# Side-chain preferences of a minibinder against a Fusarium SGNH esterase

The target is an SGNH hydrolase-type esterase domain-containing protein from Fusarium, possibly a single domain of it: MKLLGLVSLASTLHTIAAAPSLDKHSQKFDFSKINKIVSFGDSWTDTRFNTSGAQPSVSNPFGNTGKTSSNGKMWPMYLTTQYNQSSVLLYNMAVGGAVTDVNIVKTGPSDVVTQVNRFDAYLQQQQPSFFPPKRTLYTVFIGINDIYRTINDADQDETVIKIMERLSELTTDLHGHGARQFLFISTPPQSLFPNNVPKPIAPTLKAASENWNKQLQKLLKQLDRKLPHSTFFLFDIVPLITAVTENPTQFPETAVYKSTGFCADYKSGTIAPDFKSENCEYNALEYMYIDGAHPTQGFHQILAKKIAEQLAAGQTITRP

The starting design is a minibinder of 64 residues: MNDLQLKLSDEELAAQFKWMMQMSGYFDADDLFGGNGPFSALSAEDKAKLKARFQAFLEKRRKQ

Modelled complex:
Amino acid sequence: MKLLGLVSLASTLHTIAAAPSLDKHSQKFDFSKINKIVSFGDSWTDTRFNTSGAQPSVSNPFGNTGKTSSNGKMWPMYLTTQYNQSSVLLYNMAVGGAVTDVNIVKTGPSDVVTQVNRFDAYLQQQQPSFFPPKRTLYTVFIGINDIYRTINDADQDETVIKIMERLSELTTDLHGHGARQFLFISTPPQSLFPNNVPKPIAPTLKAASENWNKQLQKLLKQLDRKLPHSTFFLFDIVPLITAVTENPTQFPETAVYKSTGFCADYKSGTIAPDFKSENCEYNALEYMYIDGAHPTQGFHQILAKKIAEQLAAGQTITRP
Amino acid sequence: MNDLQLKLSDEELAAQFKWMMQMSGYFDADDLFGGNGPFSALSAEDKAKLKARFQAFLEKRRKQ
Repeated sequence: MKLLGLVSLASTLHTIAAAPSLDKHSQKFDFSKINKIVSFGDSWTDTRFNTSGAQPSVSNPFGNTGKTSSNGKMWPMYLTTQYNQSSVLLYNMAVGGAVTDVNIVKTGPSDVVTQVNRFDAYLQQQQPSFFPPKRTLYTVFIGINDIYRTINDADQDETVIKIMERLSELTTDLHGHGARQFLFISTPPQSLFPNNVPKPIAPTLKAASENWNKQLQKLLKQLDRKLPHSTFFLFDIVPLITAVTENPTQFPETAVYKSTGFCADYKSGTIAPDFKSENCEYNALEYMYIDGAHPTQGFHQILAKKIAEQLAAGQTITRP
Repeated sequence: MNDLQLKLSDEELAAQFKWMMQMSGYFDADDLFGGNGPFSALSAEDKAKLKARFQAFLEKRRKQ
């Protein structure tokens, strides 16, 4: 709330009680109060959590997991156990390869629609207040596959608008089930992915990512006005991934990178995170990417750190 | 809908399977069709059809 100019300073402490415009309708976001994270997205988020397997608990905050696109920890794992300010449990609904809605991007193998439906079913199986509105953070990191699969479509801009309308509906559905604290992550510029750097399509991918992020920002400002008692964060991944690509040594978490590319022997989900192939100059952790499109653990770690900093600072879509 | 995968040609579906293996590590039927995998919500009949095409894809891949 901008009336946090209620930072209204020591001098305004004397007037706060007399300020009838102070609203008691919602409490401000407090990252130290978050105990649960519910994540939606694609292979940049997916930890292979199965809702029927071992559940998140204090001794096992991620619940059951499988192989990941980094071959190790993903950004929501780091956010949950390394950059947390309280005991946090991760409920990760993300699925590798997902688009937003397969009825909009028909080539997608799965979608966030299914993830939200699966979460709603999971929620119905829990005790009341299992996901308390003030203590649960909902994260959405989607768009990479939507853009990739539509990049050659003449009507891509119109498709992106339909996707934003669908994201609005999905967010409103989550809000109807008690969600109040939202983090969206912007889409990384696919022109930086090693698969795309040498290709003539790279400028088109850059422009498509910029349009997605512009529309996402517009959407979140609309949702912030439309949905009562809600907090919306937009983490802009673009400056971060650009900075790491230009100079990985500027962050301790990425200073291990000896290459901002990948080695062709390495594949997401198939090796130990530090595996060293005899055909590769470096072990897998020393490359920024495990393959042509997926970051290694170092980038996931700095991503989670910067997200945690923004959340702790309360830098929402309306108070950047 | 996930059932759109059943309408793909063998060539199109092979490309989809290659992409899913490379980008998300879906290397066996349990990864694709079990748990919360990308095809886990299909009917048993549709799963059986798509599983058969996945196994044929794997067999052809081994011969290459």

All structures and binding outcomes described here come from prediction, and none has been measured.

The site consists mostly of target loops. The binder's first helix lies beside target residues Lys106 to Gly108, while its second reaches across target Pro109 and Gly97 toward His294. The binder's following loops meet target Arg48, Asn50, Arg118 and Thr270.

## The central aromatic residues

Trial 1 makes the replacement W19Q in the second helix, where binder Trp19 rests against target Gly97, Asn145 and Tyr148. The variant is inferior by the score to the starting design, which remains the running best. It cannot be placed reliably on the target, suggesting that the broad indole ring helps seat the helix.

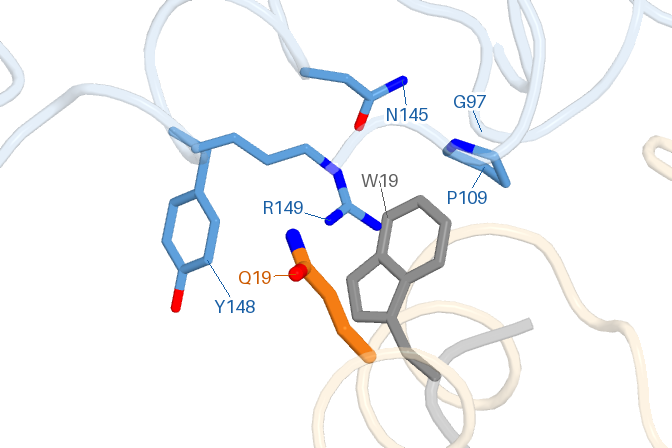
W19Q near target Gly97, Asn145 and Tyr148, with the old side chain gray, the new one orange and target residues blue. Only one of the repeated predictions is pictured each time, with dashes for its possible hydrogen bonds; the discussion ignores those that don't recur across predictions.

Trial 2 introduces Y26Q. Binder Tyr26, in a loop, lies against target Arg48 and Gly96 and hydrogen-bonds to the Gly96 backbone. The replacement is computed to be unfavorable and is dropped. No dependable pose emerges; glutamine can form hydrogen bonds, but probably cannot stand in for the ring's flat surface.

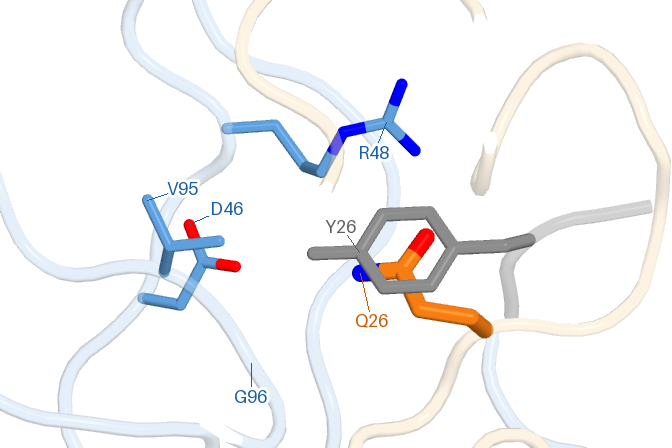
Y26Q with target Asp46, Arg48, Val95 and Gly96.

## The first helix and the polar contacts near Arg48 of the target

Trial 3 tests L4N in the first helix, where binder Leu4 leans on target Lys106. It comes out ahead in the prediction and becomes the running best. Asn4 hydrogen-bonds to the backbone of target Val102 and Lys106, although binder Ser24 eases away from target Gly96. A short amide seems to suit this loop's available backbone groups better than a hydrocarbon does.

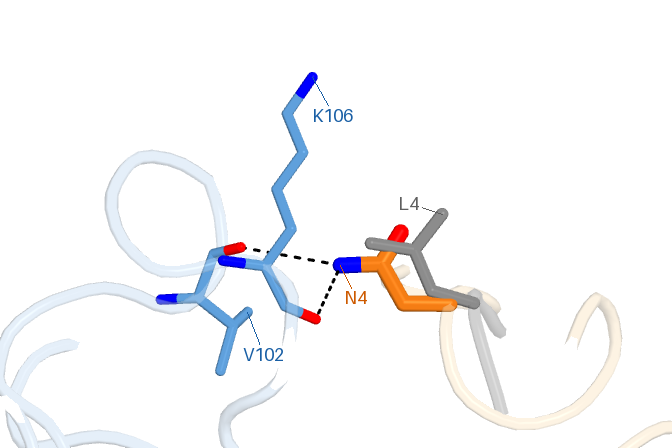
L4N beside target Val102 and Lys106.

Trial 4 combines S24Q+G35N. Binder Ser24, ending the second helix, only grazes target Ser43, Arg48, Gly96 and Gly97, and loop residue Gly35 hardly reaches target Asn50. The pair is superior by the score and is carried forward. Gln24 hydrogen-bonds to target Ser43 and the Gly97 backbone, and through its own backbone to Arg48. Asn35 bonds to target Asn50 and Ser52. Both larger residues appear to bridge gaps, but their contributions cannot be separated.

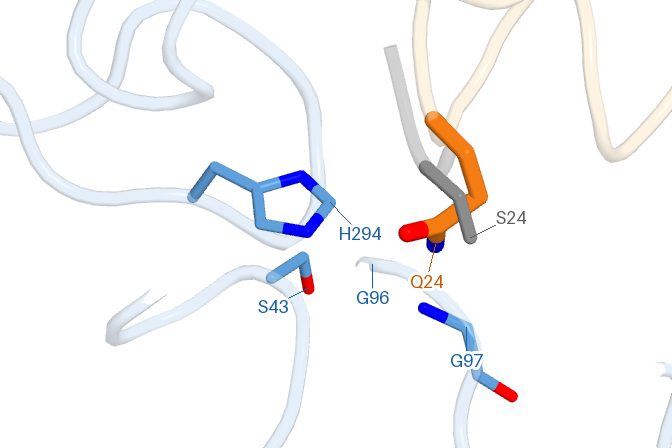
S24Q among target Ser43, Gly96, Gly97 and His294.

Trial 5 makes N4W+M23Q. Binder Asn4 holds the backbone of target Val102 and Lys106, while Met23, in the second helix, brushes target Asn195, Asp291, Ala293 and His294. The variant comes out far behind the running best. The binder shifts: Trp4 lies against target Val102, Thr107 and Ser110 and bonds to the Thr107 backbone, which binder Gln16 releases, while Gln23 bonds to target Asn195. The bulky indole may displace the binder, though either replacement could be responsible.

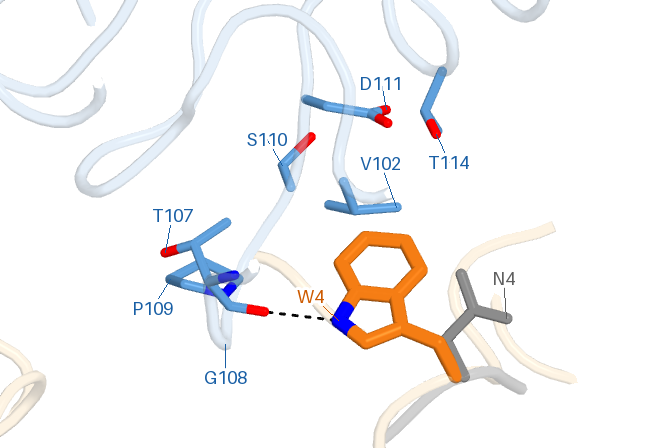
N4W near target Val102, Thr107 and Ser110, with the old binder superimposed on the new pose.

Trial 6, M23N+N35H, alters the same lightly engaged methionine along with binder Asn35, the partner of target Asn50 and Ser52. The combination is computed to be unfavorable. Asn23 makes a backbone hydrogen bond to target His294, but His35 scarcely meets Asn50. Losing the Asn35 bonds is a plausible cost, although this trial does not isolate it.

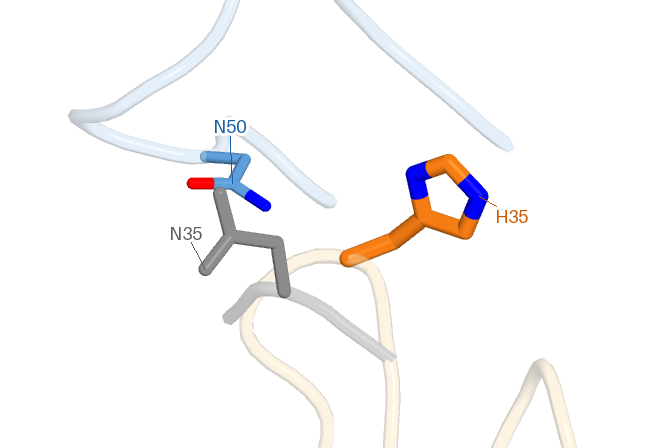
N35H beside target Asn50, with the old binder superimposed on the new pose.

Trial 7 pairs Q24H+P38Y. Binder Gln24 bonds to target Ser43, Arg48 and Gly97, and loop residue Pro38 sits against target Val95. The result is greatly inferior by the score, and its placement is uncertain. Histidine may not reproduce the glutamine's geometry, tyrosine may disturb the loop, or both.

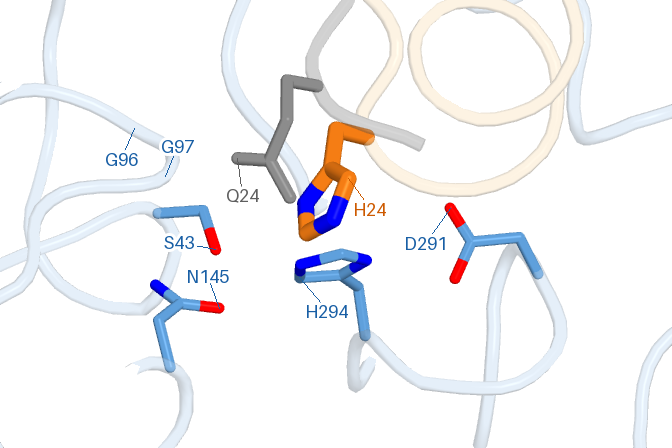
Q24H with target Ser43, Gly96, Gly97, Asp291 and His294.

## The binder's loops

Trial 8 introduces N36W. Binder Asn36 touches target Asn50 and hydrogen-bonds to Thr51, Arg118 and the Phe49 backbone. The replacement is computed to be strongly unfavorable. Trp36 rests on target Arg48 and Asn50 without any of those bonds, and binder Asn35 loses its bond to Asn50. Added surface apparently does not compensate for a disrupted polar network.

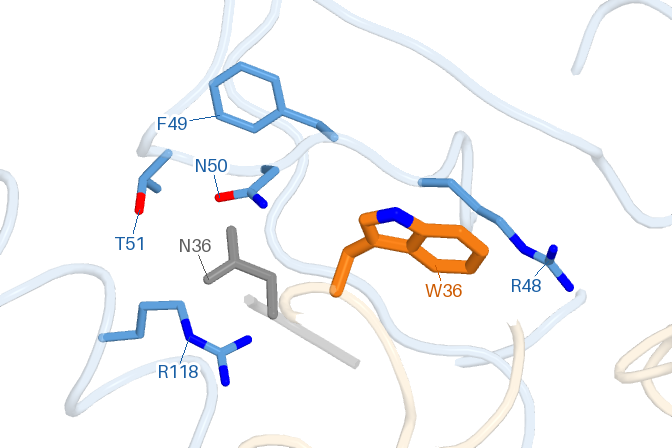
N36W with target Arg48, Phe49, Asn50, Thr51 and Arg118.

Trial 9 tests F27E, where binder Phe27 lies against target Lys67 and Thr270. It comes out ahead in the prediction and becomes the running best. Glu27 keeps contact with Lys67 and adds a salt bridge to it, so charge complementarity is the likely benefit. Meanwhile, binder Asn36 exchanges its bonds to target Phe49 and Arg118 for one to the Thr51 backbone.

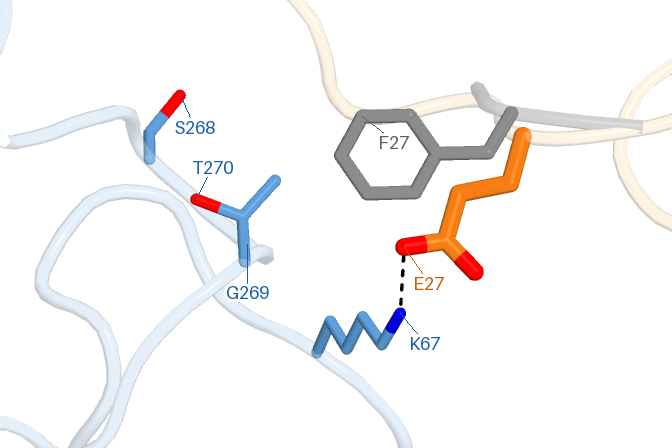
F27E near target Lys67, Ser268 and Thr270.

## The nonpolar contacts and the amino terminus

Trial 10 makes M20A, shortening a second-helix side chain that covers target Pro109. The variant is far inferior by the score. Ala20 has no lasting target contact, the pose moves, and binder Asn4, Gln5 and Gln16 lose bonds to the backbone of target Val102, Gly108 and Thr107, respectively. Although some new contacts form, the methionine's reach seems necessary to keep both helices in register.

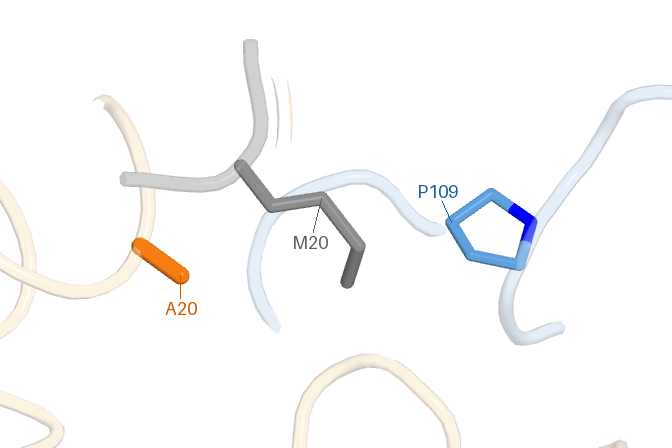
M20A beside target Pro109.

Trial 11 places M1R at the binder's amino terminus, where Met1 makes no persistent contact. The prediction is essentially unchanged, and Met1 is retained. Arg1 only skims target Val102 and Asn103, probably too lightly to matter.

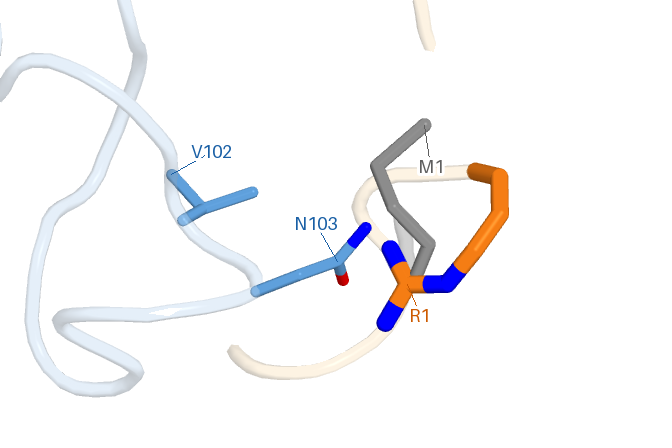
M1R near target Val102 and Asn103, with the old binder superimposed on the new pose.

Trial 12 combines M23E+Y26F. Binder Met23 lies loosely by target Asp291 and His294, while Tyr26 contacts target Arg48 and bonds to the Gly96 backbone. The pair comes out behind the running best. Glu23 forms a salt bridge with target Lys267 but sits near the like-charged Asp291. Phe26 preserves the ring contacts without the hydrogen bond. Repulsion, the missing hydroxyl or both could account for the result.

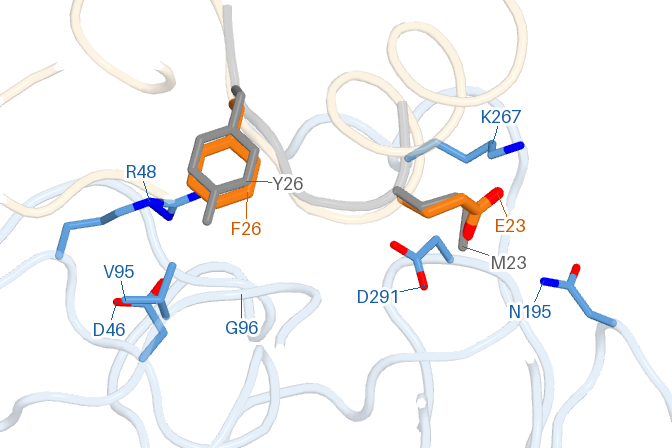
M23E+Y26F with target Arg48, Gly96, Lys267 and Asp291.

Trial 13 makes P38I alone, at the binder's contact with target Val95. It is computed to be highly unfavorable, with no trustworthy pose. Since isoleucine is also nonpolar, proline's compact shape or its restraint of the backbone probably matters, a reading consistent with the earlier variant containing Tyr38.

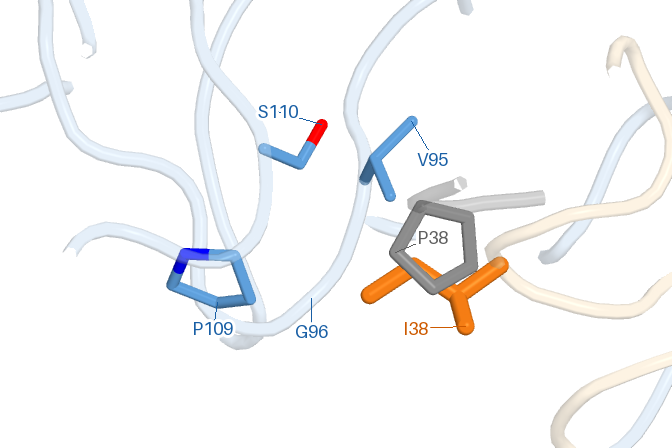
P38I near target Val95, Gly96, Pro109 and Ser110.

Trial 14, M1E, puts a negative side chain in place of the binder's unengaged Met1. It is level by the score, so the running best stands. Glu1 likewise finds no stable partner, which may explain the indifference.

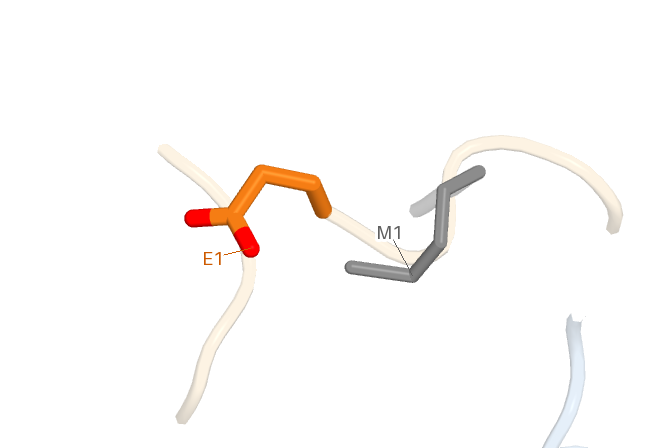
M1E with the old binder superimposed on the new pose and no target residue close enough to draw.

## The glutamines of the second helix and the chain's first residue

Trial 15 introduces Q16R. Binder Gln16 hydrogen-bonds to target Arg149 and the Thr107 backbone. The variant falls far behind in the prediction and has no reliable placement. A longer, positive side chain would plausibly repel Arg149, and it could not accept a hydrogen bond as the amide can.

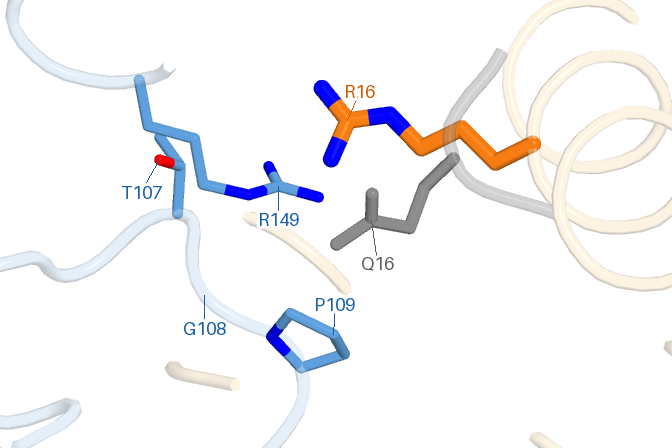
Q16R with target Thr107, Gly108, Pro109 and Arg149.

Trial 16 tests Q24E, exchanging amide for carboxylate where binder Gln24 lies on target Gly96 and Gly97 and bonds to Ser43, Arg48 and Gly97. It is greatly inferior by the score. Glu24 retains the same contacts, and only the packing of binder Asn36 on target Thr51 is lost, so contacts do little to explain the outcome. One possibility is the cost of removing water from a charge that gains no salt bridge.

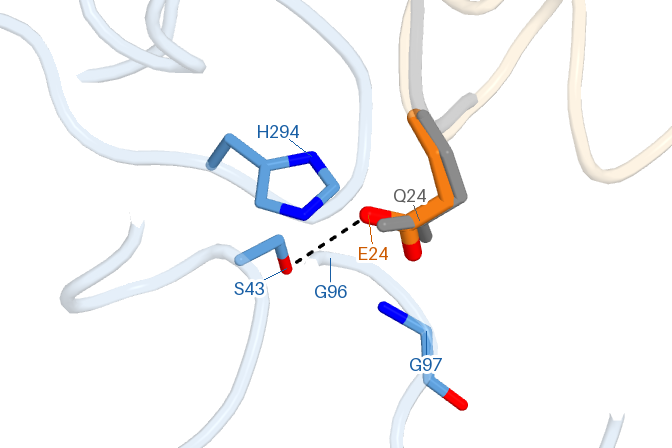
Q24E among target Ser43, Gly96, Gly97 and His294.

Trial 17 makes M1N, again replacing the binder methionine that has no settled contact. It is computed to be neutral and is not kept. Asn1 remains unengaged, although binder Trp19 gains contact with target Pro109. This terminus appears to lie outside the working interface.

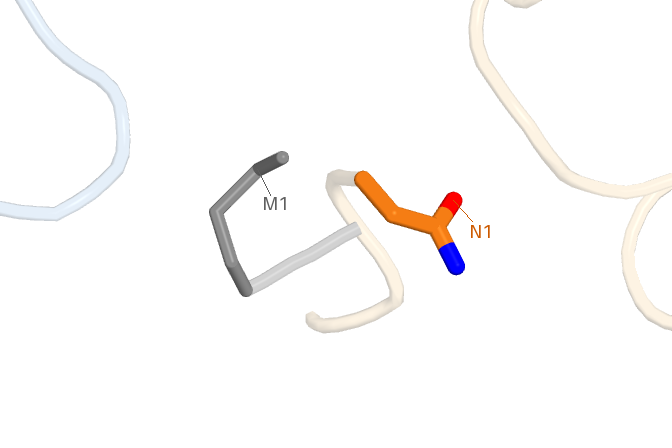
M1N with the old binder superimposed on the new pose and no target residue within drawing range.

## The interface as a whole

The best design in the series carries L4N+S24Q+F27E+G35N: MNDNQLKLSDEELAAQFKWMMQMQGYEDADDLFGNNGPFSALSAEDKAKLKARFQAFLEKRRKQ

It is far superior to the starting design by the score, and its interface is predicted with confidence.

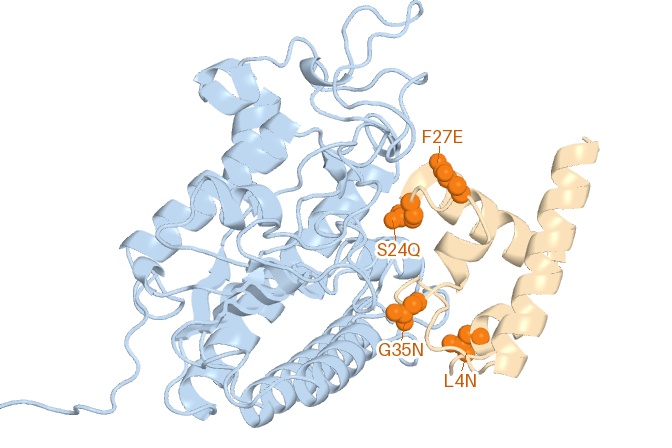
The final complex, with the target pale blue, the binder pale orange and side chains that differ from the start as orange spheres.

The predictions favor a binder seated by a few well-fitted side chains: Trp19 on target Gly97, Met20 on target Pro109, Tyr26 against target Arg48 and Gly96, and Pro38 on target Val95. Around these, they favor neutral amides. Binder Asn4 meets the backbone of target Val102 and Lys106, Gln16 links target Thr107 and Arg149, and Asn36 engages target Thr51. Binder Gln24, at target Ser43 and Gly97, and Asn35, at target Asn50 and Ser52, are favored as a pair. An acidic side chain suits binder position 27, opposite target Lys67.

Binder Gln5, Gly25, Phe39 and Ser40 also contact the target but are untested. Position 23 is never varied alone, and position 1 tolerates every replacement tried. The predictions argue against shrinking binder residues 19 or 20, removing the ring at 26, replacing the proline at 38, putting a bulky aromatic at 36, and introducing positive charge at 16 or negative charge at 24.